Mutating a minibinder against a GOLPH3/VPS74 family protein

The target is a GOLPH3/VPS74 family protein from Janibacter melonis. Its site is mostly helical, with nonpolar side chains interspersed among polar and charged groups.

Target sequence: MRTTDELFLLLTTDDGRLEGMSQRGFGLTASLLADLVEAGRLHLSDDRDPKAHLVDSSPTGDPVLDHGVLRLVQKRPGTRLSSLVADRKLNPEPLVVVRLQGAGVVGHEPKRMLGLVPDRYPTLDPGPEAHVRSRLAAVLAGAQAPSRGDATILSVLQGLGVAHRVLKAEAAGGSS

Starting binder, 65 residues: MKKNDDKLTDDEKIDRVADMLFTQHQFQKMAKKFEKKKKKKGKDKKLEKDFFKLFLKFFLFFFKK

The predicted pose of the binder on its target:
């Protein structure tokens, strides 16, 4: 799974309720941008208000990352990183959901009652989220160094202000 | 008045996420600078882990507040 997929699962409850729409979008977009930097597609300037440059527009072969590349081709070079985090057209959630549904990880309960009952994505296979949470618990306890993906997840959850809630059980293992 | 992370505005979340992502990126660049030196000896993994351990200590400081 990609970091975007893992982050989506952490932002979804077991009964398929989602964290708030805006903050999911900011988080998933940020994790996409981090993956594009790692994949050599995006470069960040070294200043206090970093700017982003698409330095390679070639396909990665990953539909979520390639969605990001295609959107970034349309952006001015040197767009502020914060502006990209806020760009709703970068938000990969629809593609992440399609991928997780295709893998049998989540289901889909369509919205009903004119939107009073929102779309839900209940967990069908709890294994992937359980593996992510076990890995992050080891990282937070100091038993394992964080990977790049772990650092991205922790950075995003902390930036959104939800890390204490989302990772409550995982953080409690070494100190309460 | 204490600030609860759950009550941040969207603009505050955007700025914080961008800042944290850039901070993580800077730690990663530091680790990569030592990668050239790491090719010579097996201790390269230890140096990269030391930079990510520093990141984790920084994160835990904010996480537990």

The binder meets this site with two helices and their flanking loops. Every structure and outcome here is computed, and none is measured. Each round mutates the working design, the best binder so far.

1. Binder R16, in helix 1, lies against target G159 and hydrogen-bonds to the backbone of Q158 and G159. How does R16Y bind compared with the working design? Result: much more weakly, by prediction, so R16 stays. Tyrosine still touches G159 but makes neither hydrogen bond. Arginine probably suits this spot because its long side chain carries several donors to backbone oxygens.

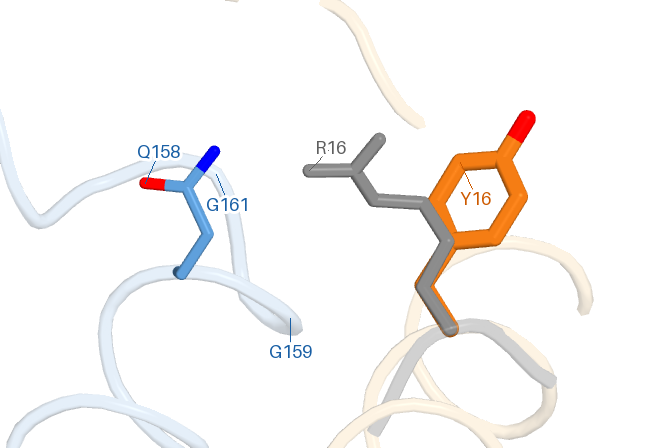
R16Y, with the old side chain gray, the new one orange, and target Q158, G159 and G161 blue. These views use one predicted model apiece and draw its polar contacts as dashes; the discussion ignores those that don't recur across predictions.

2. Binder F22, in helix 1, rests on target P50. F22Y: keep or toss? Result: either, as predicted binding is about the same, and F22 stays. The ring retains P50, and its hydroxyl bonds to the target backbone at S45 and D47. Those bonds may only repay the cost of shedding water.

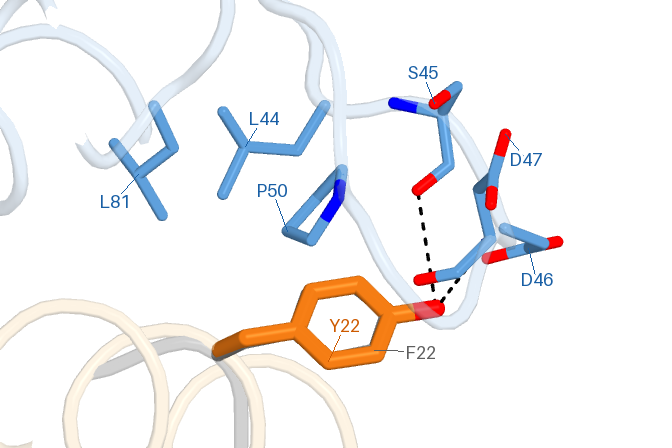
F22Y beside target S45, D47 and P50.

3. In helix 1, R16 bonds to target Q158 and G159, F22 meets P50, and H25 meets L44. What does R16Y+F22H+H25M do to binding? Result: reduced predicted binding, and none is kept. Y16 again lacks the backbone bonds, H22 bonds to the backbone of target D47, and M25 adds nonpolar contact with target A34 and V37. The loss is milder than with R16Y alone, suggesting that one or both companions compensate.

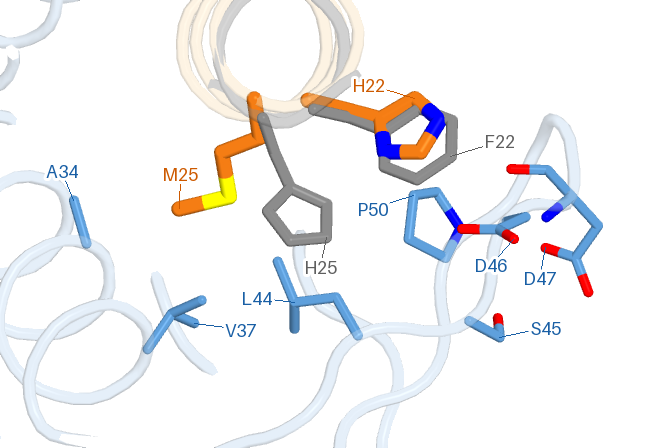
F22H and H25M near target A34, V37, L44, D47 and P50.

4. Binder L8, in the opening loop, grazes target G159, L160 and G161. Say we introduce L8Q: gain, loss or no real change? Result: a predicted loss, so L8 stays. Glutamine finds no steady contact. Leucine may help seat the loop, though its sparse contacts explain little.

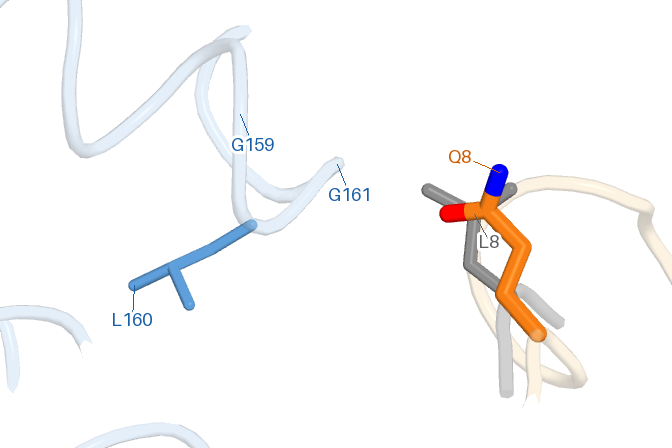
L8Q beside target G159, L160 and G161.

5. Binder loop residues D5 and L60 touch target G161 and, faintly, L140, while R16 holds its backbone bonds. Does D5A+R16D+L60Y weaken or strengthen association? Result: it is predicted to weaken it greatly, and is dropped. The binder cannot be placed reliably, leaving its contacts unknown. Aspartate cannot replace arginine's donors, which makes R16D a suspect.

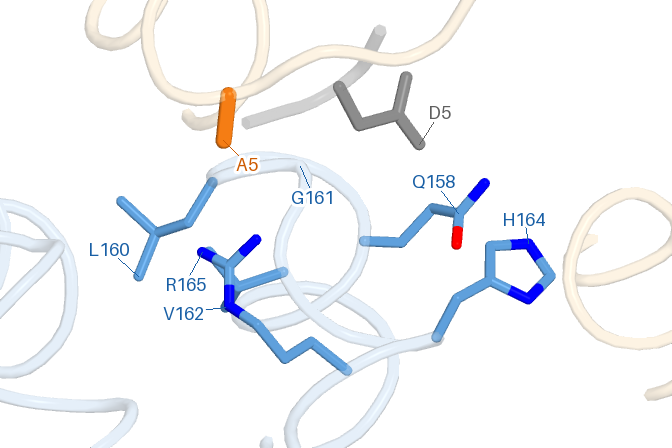
D5A near target G161, H164 and R165.

6. Binder D5 touches target G161, and F63, in the closing loop, lies against target A163, H164 and A171. Does D5P+F63D enhance binding? Result: yes, predicted binding improves, and both enter the working design. P5 adds target H164, while D63 only skims Q158. Binder Q24 gains hydrogen bonds to target T152 and S155, and Q28 to target E38. Proline may steady its loop, or aspartate may let the tail resettle; their effects cannot be separated.

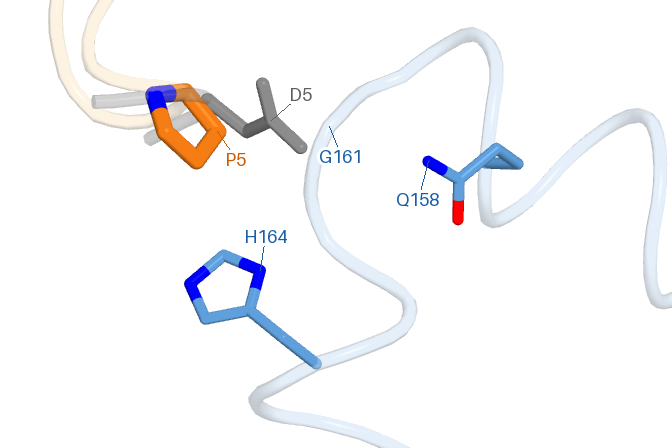
D5P beside target Q158, G161 and H164.

7. Binder D6, in the opening loop, forms a salt bridge with target R165. How does D6Y compare with the working design? Result: it is predicted to bind more weakly, so D6 stays. Tyrosine leans on target H164 instead, apparently a poor trade for the charge pair.

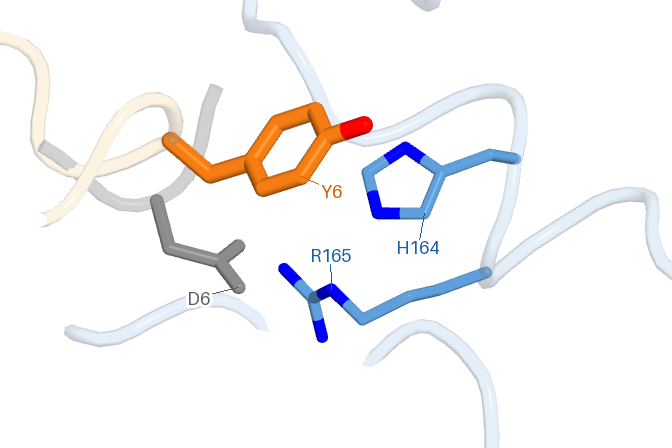
D6Y beside target H164 and R165.

8. In helix 1, D10 touches target F26, R16 bonds to Q158 and G159, and Q24 bonds to T152 and S155. D10I+R16F+Q24N: keep or toss? Result: toss, as modelled binding worsens. I10 retains F26, F16 loses the backbone bonds, and the shorter N24 bonds only to the T152 side chain. Lost hydrogen bonding is a plausible cause, though no single mutation can be blamed.

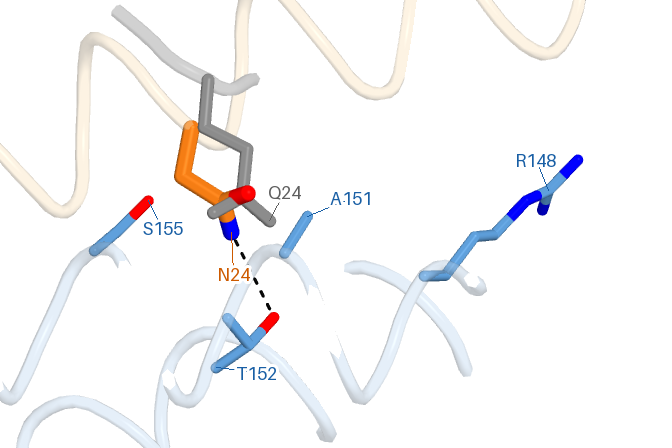
Q24N beside target A151, T152 and S155.

9. Binder H25 rests on target L44, and K53, in helix 2, brushes target G142 and P146. What follows from H25R+K53Q? Result: lower predicted binding, and neither is kept. R25 retains L44 and Q53 remains peripheral. The cost may be indirect, since binder Q24 and Q28 both lose hydrogen bonds.

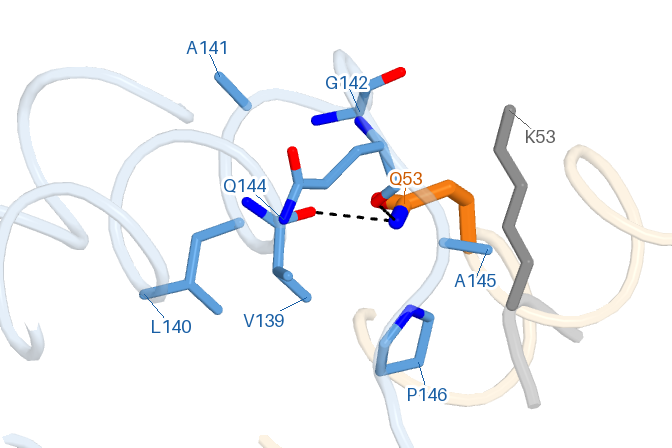
K53Q near target V139, G142 and P146.

10. Binder R16 bonds to target Q158 and G159, while L60 just reaches target L140. Is R16T+L60F a gain, a loss or neither? Result: a large predicted loss, so both are dropped. F60 settles against target L140, L154 and A163, but T16 bonds only to G159, and binder Q24 loses bonds too. The added nonpolar contact seems unable to cover these losses.

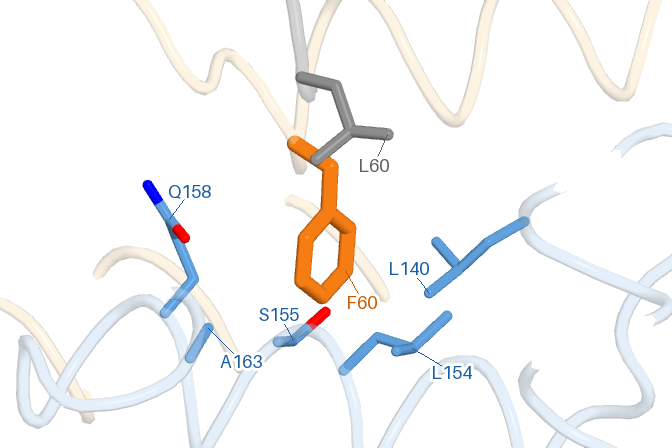
L60F among target L140, L154 and A163.

11. Binder D6 pairs with target R165, L8 grazes the stretch around target L160, and F52, in helix 2, touches target P146, R148 and A151. Does D6Y+L8S+F52W strengthen or weaken association? Result: the computed association weakens, and none is kept. Y6 and S8 make no lasting contact, and W52 retains only P146. Binder P5 also loses its contacts, suggesting that the opening loop comes loose.

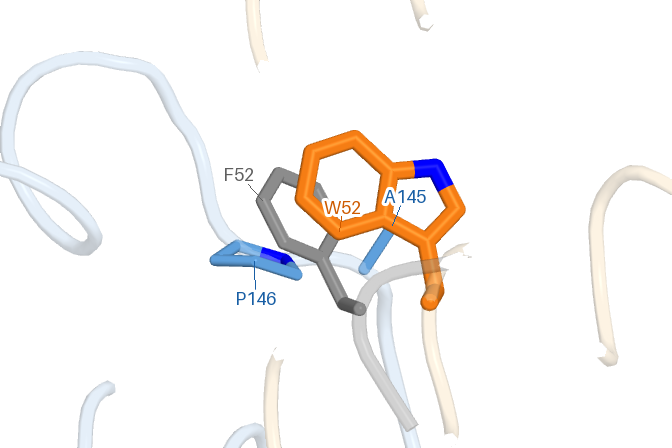
F52W near target A145 and P146, with the old binder overlaid on the new pose.

12. Binder Q24 touches target A151 and hydrogen-bonds to T152 and S155. Is binding enhanced by Q24Y? Result: no, it is predicted to diminish, so Q24 stays. Tyrosine keeps only A151. Glutamine appears to have a reach and flexibility that neither this rigid ring nor the shorter asparagine matches.

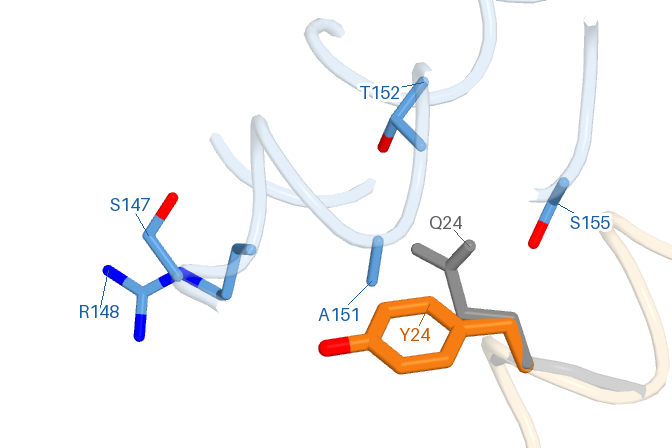
Q24Y beside target A151, T152 and S155.

13. Binder A18, in helix 1, meets target L81 and S82. In helix 2, K49 touches target A145, and L56 touches P146 and L154. How does A18E+K49I+L56M bind by comparison? Result: far more weakly, by prediction, and all are dropped. E18 adds target P50 but lies close to target D49, I49 loses contact, and M56 shifts to target L140. Repulsion between the two acids may contribute.

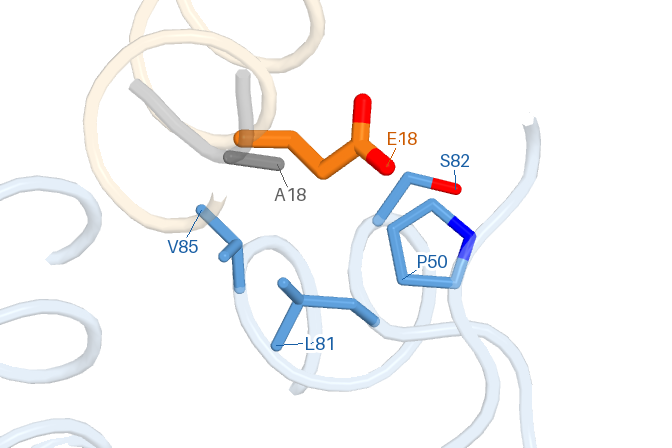
A18E beside target P50, L81, S82 and V85.

14. Binder F52 lies across target P146, R148 and A151. F52L: keep or toss? Result: keep, as predicted binding improves. L52 retains R148 and A151 but gives up P146, and binder L56 now reaches A151. A smaller side chain may let helix 2 sit better, although the contacts offer no clear explanation.

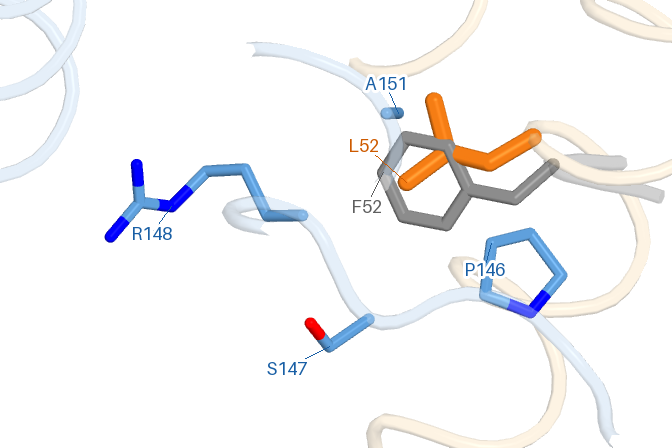
F52L beside target P146, R148 and A151.

15. In helix 1, A18 meets target L81 and S82, and Q28 meets R148; in helix 2, F55 skims target S155. What is the consequence of A18V+Q28L+F55Y? Result: enhanced predicted binding, and all three are kept. V18 reaches target P50 without glutamate's charge, L28 retains R148, and Y55 hydrogen-bonds to S155. Binder E48 also gains a salt bridge with R148. Fuller packing and new polar pairs may both help, but the credit belongs to the set.

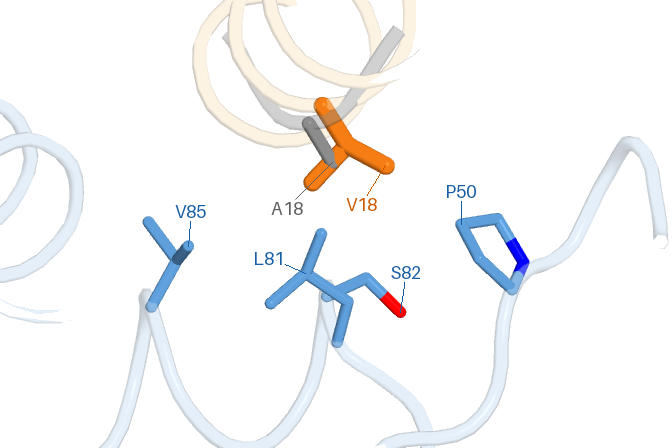
A18V beside target P50, L81, S82 and V85.

The best design carries D5P+A18V+Q28L+F52L+F55Y+F63D. It is predicted to bind far better than the start, with a confidently modelled interface.

Final sequence: MKKNPDKLTDDEKIDRVVDMLFTQHQFLKMAKKFEKKKKKKGKDKKLEKDFLKLYLKFFLFFDKK

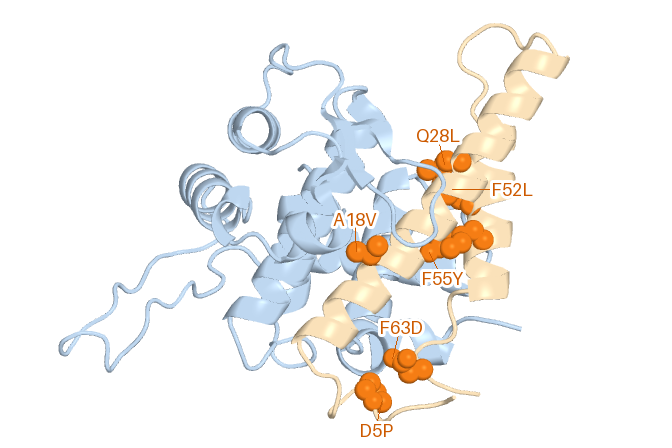
The final complex, with the target pale blue, the binder pale orange and the mutated side chains as orange spheres.

What, then, does this target want? The predictions favor well-placed polar groups on the binder: arginine at 16 for the backbone of target Q158 and G159, glutamine at 24 for target T152 and S155, and aspartate at 6 for target R165. They also prefer leucine at binder positions 8 and 52. Binder P5, V18, L28, Y55 and D63 are supported only in combination. Binder I14, V17, M20 and L21 supply nonpolar packing along helix 1, though no round tests them.

The predictions argue against trading the polar contacts at 6, 16 or 24 for aromatic bulk and, less certainly, against an acid at 18 near target D49. They favor adding packing while keeping those hydrogen bonds and the salt bridge intact.